Engineer: The target is the Methylated-DNA-[protein]-cysteine S-methyltransferase DNA binding domain-containing protein from Microbacteriaceae.

Target sequence: MTDRADATTPDPGAVVDPDDWFSAVIGVVESIPQGRVMTYGGVAAALGSRASRGVGKVMAHAGGELPWWRVVRASGHAAVGHEQRALEMYRVEGTPLKWSRAGAWRVDLDAAEWHG

Starting minibinder sequence: MSLDEQKQEVFWLLDEAVSLLKRLSKKKLSEKNRETVRFIRRKVPALEEAVDEAESSEELENLYMLAEEAVKILEKIIAQ

In silico complex, binder last:
Amino acid sequence: MTDRADATTPDPGAVVDPDDWFSAVIGVVESIPQGRVMTYGGVAAALGSRASRGVGKVMAHAGGELPWWRVVRASGHAAVGHEQRALEMYRVEGTPLKWSRAGAWRVDLDAAEWHG
Amino acid sequence: MSLDEQKQEVFWLLDEAVSLLKRLSKKKLSEKNRETVRFIRRKVPALEEAVDEAESSEELENLYMLAEEAVKILEKIIAQ
């Protein structure tokens, strides 16, 4: 069971009421194809919002039932604290990655970013 | 709230700032606003690095406040 009130408090630029916001975010995230990603800001923008933090809070409350690894930071980095699990999913799904010489990685947004 | 969760909260605010900076790059701005936007644009990567390196809740609370202020400033400029 989710705490929808905390997850759905959008900035003044958002159009939706809290219940509609929660469902709308889930709908966008579930639409992201295997091997593709969106940024938190990209999900918000698809809903006419600037509230990246509002998207993040919905994702946190929805838990593991969403394809959460398909939503990434603007830099292409996976959610903090979940990087190894995200990497496993990216390898399974064929999500394009950028690697540094030191072995650090992030999603290659130029190749993987989904716009709908 | 764990440190990782606190870090993620700050990163979400910084993503909001990045989105606002992209919109502002397309607007004609006063000289004062242009300098303010330039300063914040340079600050965001430094804030991201500081979040990555933070080791205490107190550091992250301070970084959260800085990120939130950056977003508020950019929102005011957008509204002009």
């Amino acid at each position: 069971m989710t705490d929808r009130a905390d997850a759905t408090t959008p900035d003044p630029g958002a159009v939706v009421d809290p219940d509609d916001w929660f469902s709308a975010v889930i709908g966008v995230v579930e639409s992201i194809p295997q091997g593709r990603v969106m940024t938190y800001g990209g999900v918000a923008a698809a809903l006419g919002s600037r509230a990246s933090r509002g998207v993040g809070k919905v994702m946190a409350h929805a838990g593991g039932e969403l394809p959460w690894w398909r939503v990434v930071r603007a830099s292409g980095h996976a959610a903090v604290g979940h990087e190894q699990r995200a990497l496993e999913m990216y390898r399974v799904e064929g999500t394009p990655l950028k690697w540094s010489r030191a072995g650090a990685w992030r999603v290659d947004l130029d190749a993987a970013e989904w716009h709908g | 709230m764990s440190l990782d969760e606190q870090k993620q909260e700050v990163f979400w605010l910084l993503d909001e700032a990045v989105s606002l900076l992209k919109r502002l790059s397309k607007k004609k701005l006063s000289e004062k606003n242009r300098e303010t936007v330039r300063f914040i644009r340079r600050k965001v990567p430094a804030l991201e690095e500081a979040v990555d390196e933070a080791e205490s809740s107190e550091e992250l609370e301070n970084l959260y406040m800085l990120a939130e202020e950056a977003v508020k400033i950019l929102e005011k400029i957008i509204a002009q």

Analyst: All structures and binding outcomes here are computed predictions rather than measurements.

Engineer: What does R23E, in the binder's first helix, do?

Analyst: Predicted binding is improved. The binder's R23 lies against the target's R50, putting like charges close together, whereas glutamate forms a salt bridge with that arginine. Turning repulsion into attraction probably explains the gain. R23E joins the baseline, the design on which each new mutant is built.

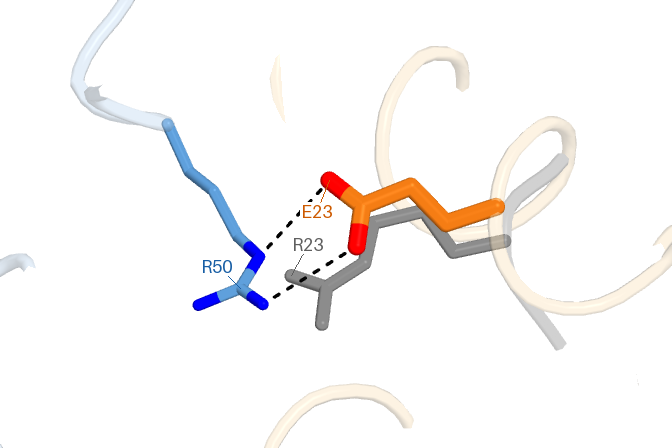
R23E beside target R50, with the old side chain in gray, the new one in orange and the target residue in blue. Only one of the repeated predictions is pictured each time, with dashes for its possible hydrogen bonds; the text goes by what most predictions agree on, which may be fewer bonds.

Engineer: How does E16N, on the same helix, compare?

Analyst: It ranks worse. The binder's E16 rests against target A51 and S52 and hydrogen-bonds to the backbone of S52 and R53. Asparagine only grazes target R50 and S52. Being shorter and neutral, it likely cannot match the way a carboxylate reaches and accepts bonds from backbone NH groups. E16 stays.

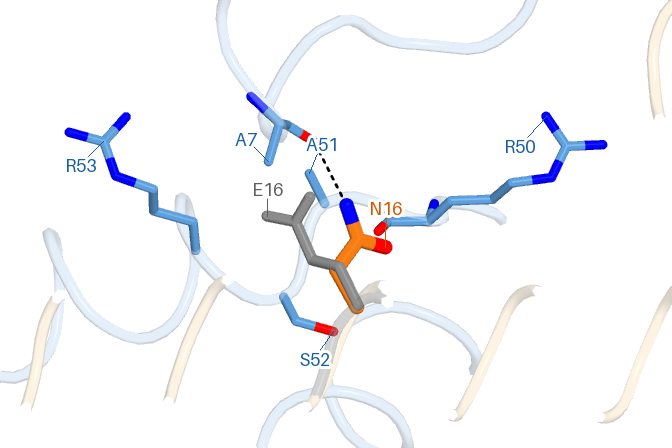
E16N with target R50, A51, S52 and R53.

Engineer: And L13A, also in the first helix?

Analyst: Predicted binding is greatly improved. Alanine touches target R53 just as leucine does, but its neighbors gain contacts: the binder's E16 now lies against R53 and forms a salt bridge with it, and the binder's E68 bridges to it from the third helix. Removing leucine's bulk seems to let the arginine settle between these acids. The baseline now carries R23E+L13A.

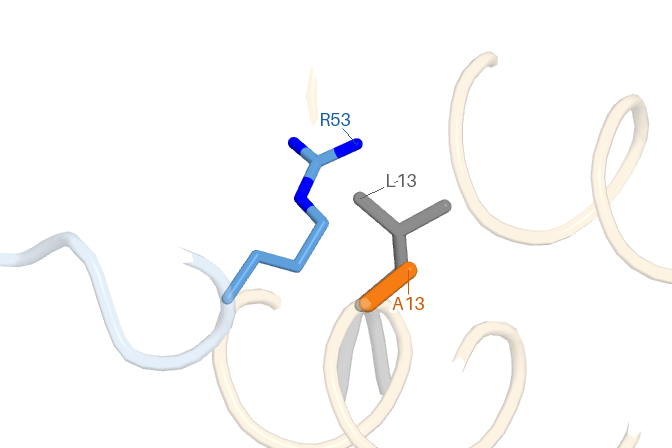
L13A next to target R53.

Engineer: What happens with E68T in the third helix?

Analyst: This mutant is inferior by the score. The salt bridge from the binder's E68 to target R53 is lost, and the short, uncharged threonine makes only faint contact. That suggests a negative charge is useful here. The baseline keeps E68.

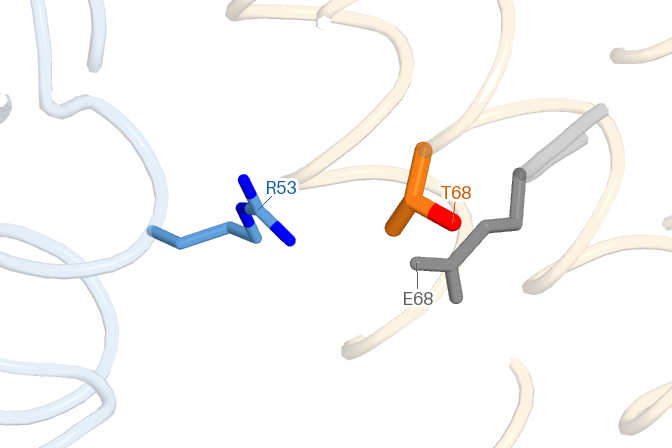
E68T and target R53.

Engineer: What about E48R in the second helix?

Analyst: It ranks far worse, and the binder can no longer be placed reliably on the target. The binder's E48 has no persistent target contact, so the contacts do not explain this. Reversing its charge might make the binder less suited to an arginine-rich site, but that is conjecture. The mutation is dropped.

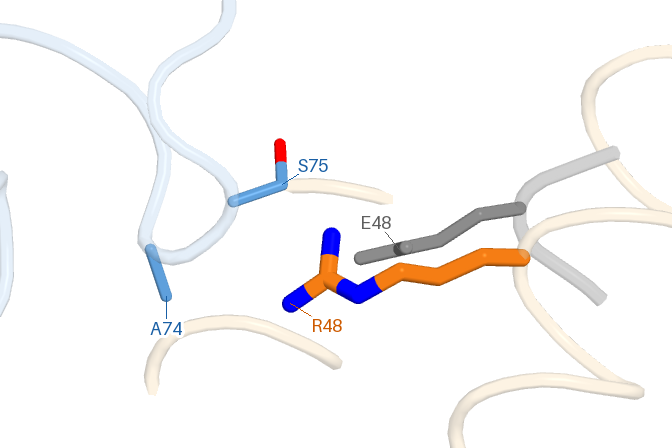
E48R with target A74 and S75.

Engineer: Back in the first helix, how does E9H fare?

Analyst: Predicted binding is essentially unchanged. The binder's E9 forms a salt bridge with target K57, while histidine finds no lasting partner. Elsewhere, the binder's D4 picks up contact with target G81. Either the bridge contributes little or the new contact offsets its loss. The baseline retains E9.

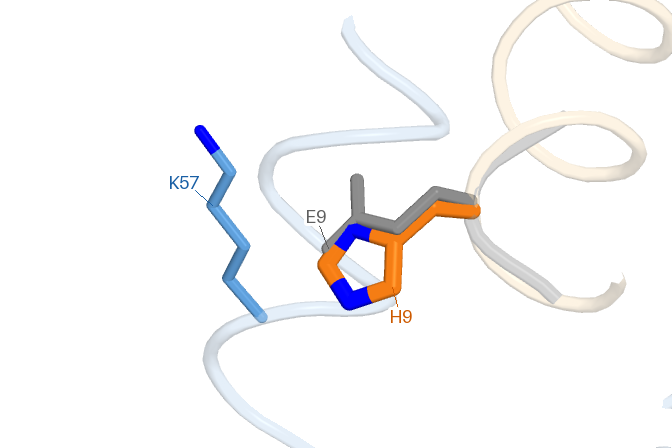
E9H near target K57.

Engineer: What is the effect of W12K, a turn further along?

Analyst: It is predicted to diminish binding sharply. The binder's W12 lies against target Y40, R53 and G56, and with lysine no dependable bound arrangement emerges. Glycine leaves the target helix's backbone exposed, which probably suits a broad, flat ring. Lysine offers no such surface and also brings positive charge toward R53. W12 stays.

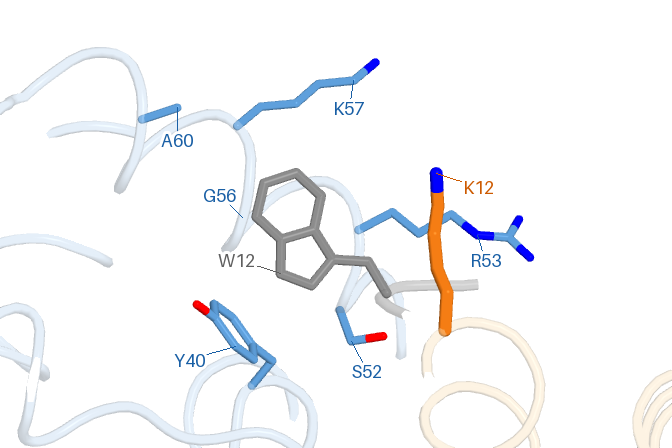
W12K among target Y40, R53, G56 and K57.

Engineer: How about E68D in the third helix?

Analyst: It is superior by the score. Both glutamate and aspartate form a salt bridge with target R53, so the contacts alone do not explain the difference. Aspartate has one fewer rotatable bond and may hold the charge in place at a lower cost in flexibility. Given the threonine result, shortening seems useful only if the charge remains. The baseline becomes R23E+L13A+E68D.

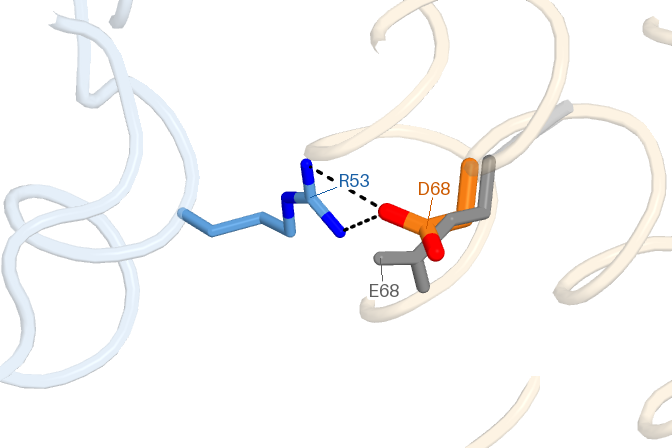
E68D beside target R53.

Engineer: What does E16K do in the first helix?

Analyst: Predicted binding is greatly reduced, and the modelled complex becomes uncertain. In this baseline, the binder's E16 fits against target A51, S52 and R53, hydrogen-bonds to the backbone of S52 and R53, and pairs with the charge of R53. Lysine's charged amine cannot accept those hydrogen bonds and would presumably repel the arginine. The baseline is kept.

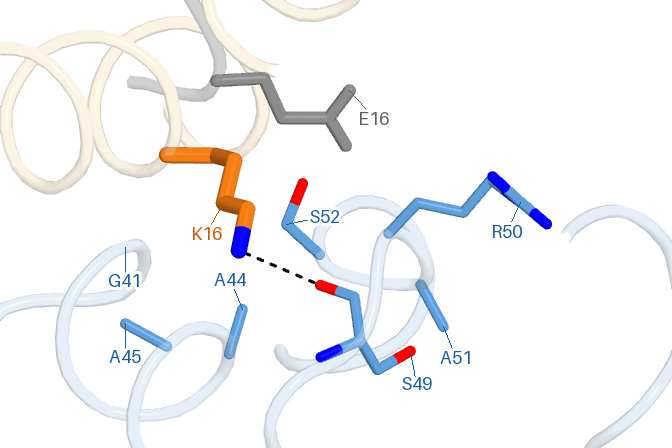
E16K with target G41, R50, A51 and S52.

Engineer: And E16L at that position?

Analyst: It ranks far worse. Leucine leans on target R50, giving up glutamate's hydrogen bonds and salt bridge, and the binder shifts. Its A13 and Y64 lose their hold on target R53. New contacts form, from binder E9 to target R53, binder W12 to target K57 and binder D15 to target Y40, but apparently do not compensate. Glutamate's polar bonds likely help set the position of the whole helix, and E16 remains.

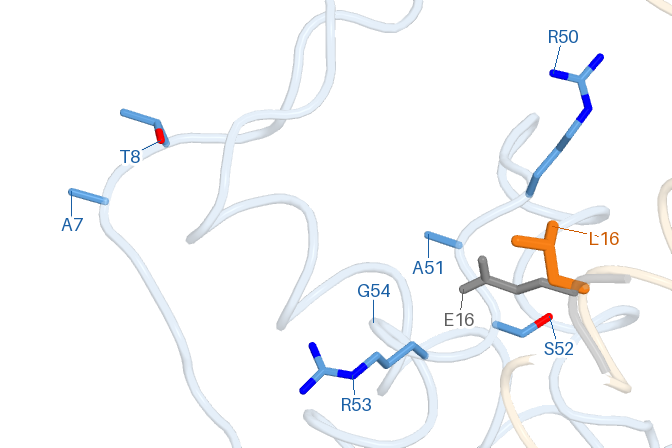
E16L alongside target R50, A51, S52 and R53.

Engineer: How does V71E, in the third helix, turn out?

Analyst: Predicted binding is reduced. Valine and glutamate each just brush target R53, and no new salt bridge appears, so the contacts give no clear cause. One possibility is repulsion from the binder's own D68, about a turn away. V71 is retained.

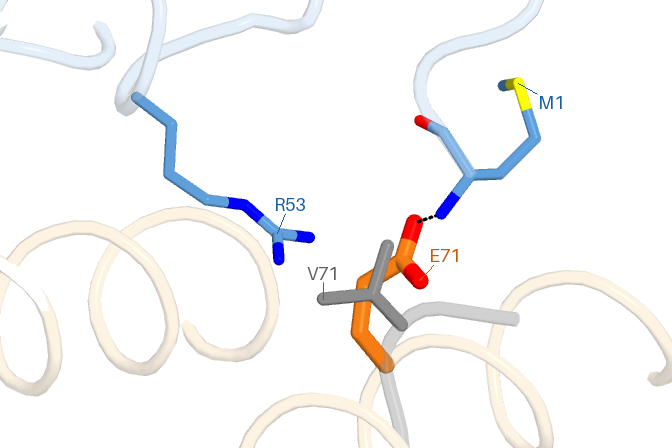
V71E with target M1 and R53.

Engineer: What comes of D15L in the first helix?

Analyst: The mutant is far inferior by the score, with no trustworthy placement on the target. The binder's D15 sits against R73 and A74 in a target loop and hydrogen-bonds to the backbone of A74. Leucine has a similar branched shape but cannot make that bond or complement the nearby arginine's charge, so polarity is probably what matters. D15 stays.

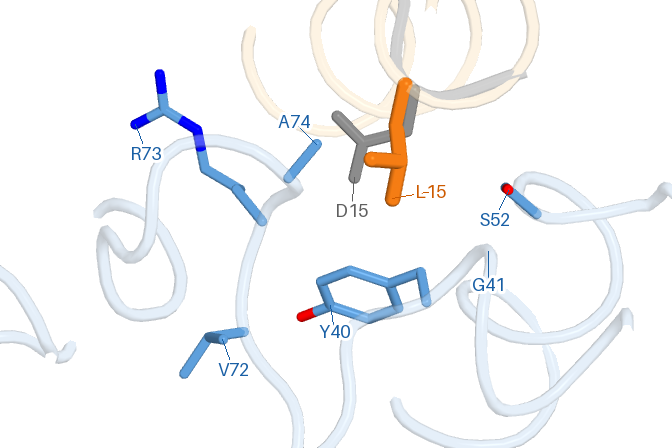
D15L laid onto the baseline's pose, with target Y40, V72, R73 and A74.

Engineer: And Q8E, nearer the start of that helix?

Analyst: It ranks about the same. Both side chains touch target V80 and hydrogen-bond to its backbone, and glutamate also reaches target A79. Meanwhile, binder W12 gains contact with target K57, and binder D15 sits less closely against target A74. Keeping the backbone bond seems to matter more than the charge at this position. The baseline keeps Q8.

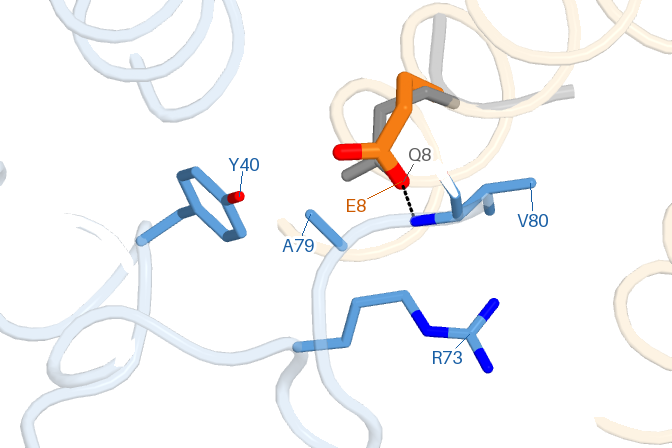
Q8E beside target A79 and V80.

Engineer: What does Y64W do in the third helix?

Analyst: It is predicted to diminish binding. The binder's Y64 both lies against target R53 and hydrogen-bonds to it, while tryptophan hardly meets it. An aromatic ring alone appears insufficient, perhaps because the larger one fits poorly and lacks tyrosine's hydroxyl. Y64 remains.

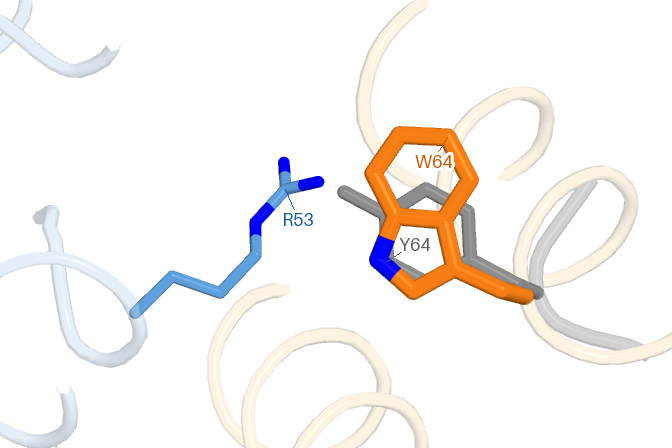
Y64W and target R53.

Engineer: How does W12G in the first helix compare?

Analyst: Predicted binding is greatly reduced, leaving no well-defined complex. Glycine removes the side chain that covers target Y40, R53 and G56, and it may also loosen the binder's helix. Since glycine adds no charge, loss of the ring is the simplest explanation shared with W12K. The mutation is not carried forward.

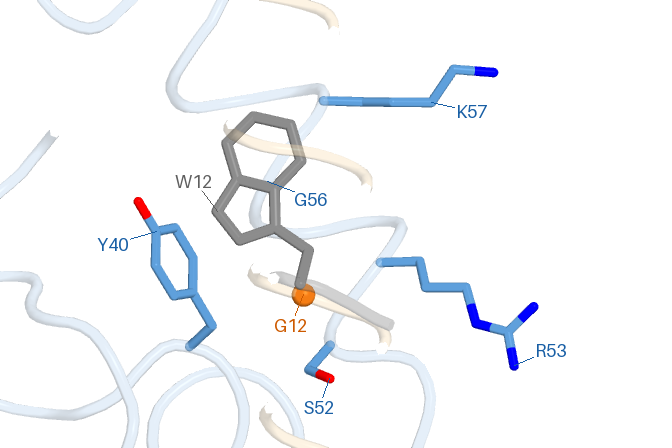
W12G with target Y40, R53 and G56.

Engineer: What about E16N on the present baseline?

Analyst: It ranks far worse. Asparagine again only skims target R50 and S52, losing the backbone hydrogen bonds and now the salt bridge to target R53 as well. Binder Q8, A13 and E23 lose close contact with target V80, R53 and R50, respectively. Salt bridges appear from binder E9 to target R53 and from binder D52 to target R73, and binder W12 meets target K57, without rescuing the mutant. The penalty is larger than before, plausibly because E16 does more once L13A is present. E16 stays.

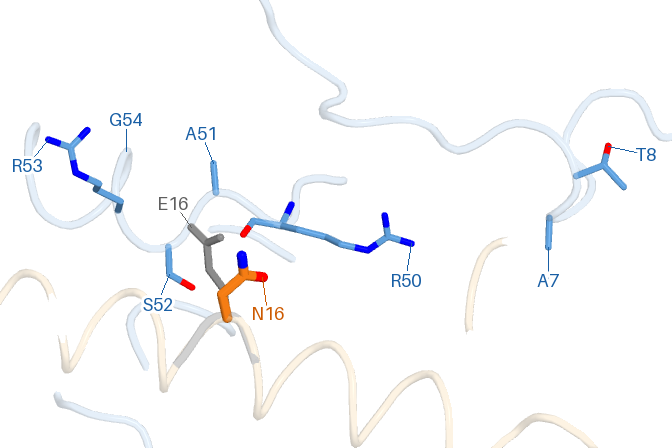
E16N with target R50, S52, R53 and G54.

Engineer: Which design is best overall?

Analyst: The one carrying R23E+L13A+E68D. It ranks far better than the start, and its interface is predicted with confidence.

Final sequence: MSLDEQKQEVFWALDEAVSLLKELSKKKLSEKNRETVRFIRRKVPALEEAVDEAESSEELENLYMLADEAVKILEKIIAQ

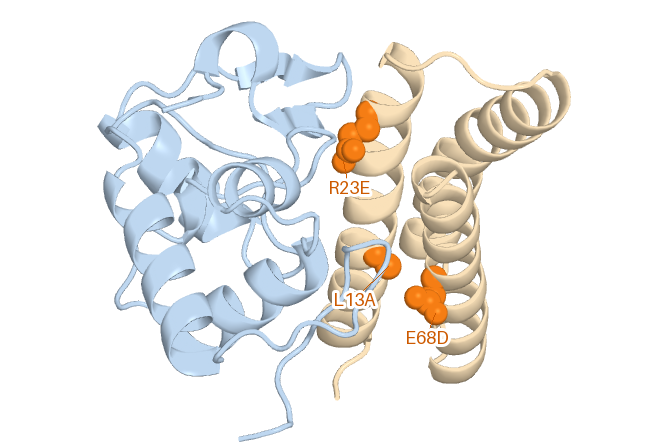
The whole final complex, with the target in pale blue, the binder in pale orange and the side chains from R23E+L13A+E68D as orange spheres.

Engineer: So what does this target want from a binder?

Analyst: The predictions favor an acidic helical face whose side chains are matched to the target's arginines and exposed backbone. On the binder's first helix, W12 supplies a broad ring against target Y40, R53 and G56. Binder D15 bonds to the backbone of target A74, and binder E16 has the reach and charge to engage both the backbone around target S52 and the side chain of R53. Every replacement tried at these positions ranks lower, usually by a wide margin.

Around target R53, the predictions favor a small residue at binder position 13, tyrosine at 64 and an acid at 68, with aspartate ahead of glutamate. Opposite target R50, they favor glutamate at binder position 23. Binder positions 8 and 9 look more tolerant, though each has only one substitution as evidence.

They disfavor positive charges facing the target's arginines, leucine's bulk at binder position 13, loss of the ring at 12, and hydrophobic replacements for the acids that bond to the target's backbone. Arginine at binder position 48 is also disfavored, although the glutamate there makes no lasting contact. Extra negative charge is no general remedy, as Q8E and V71E show: an acid appears to help when it is placed to reach a specific partner.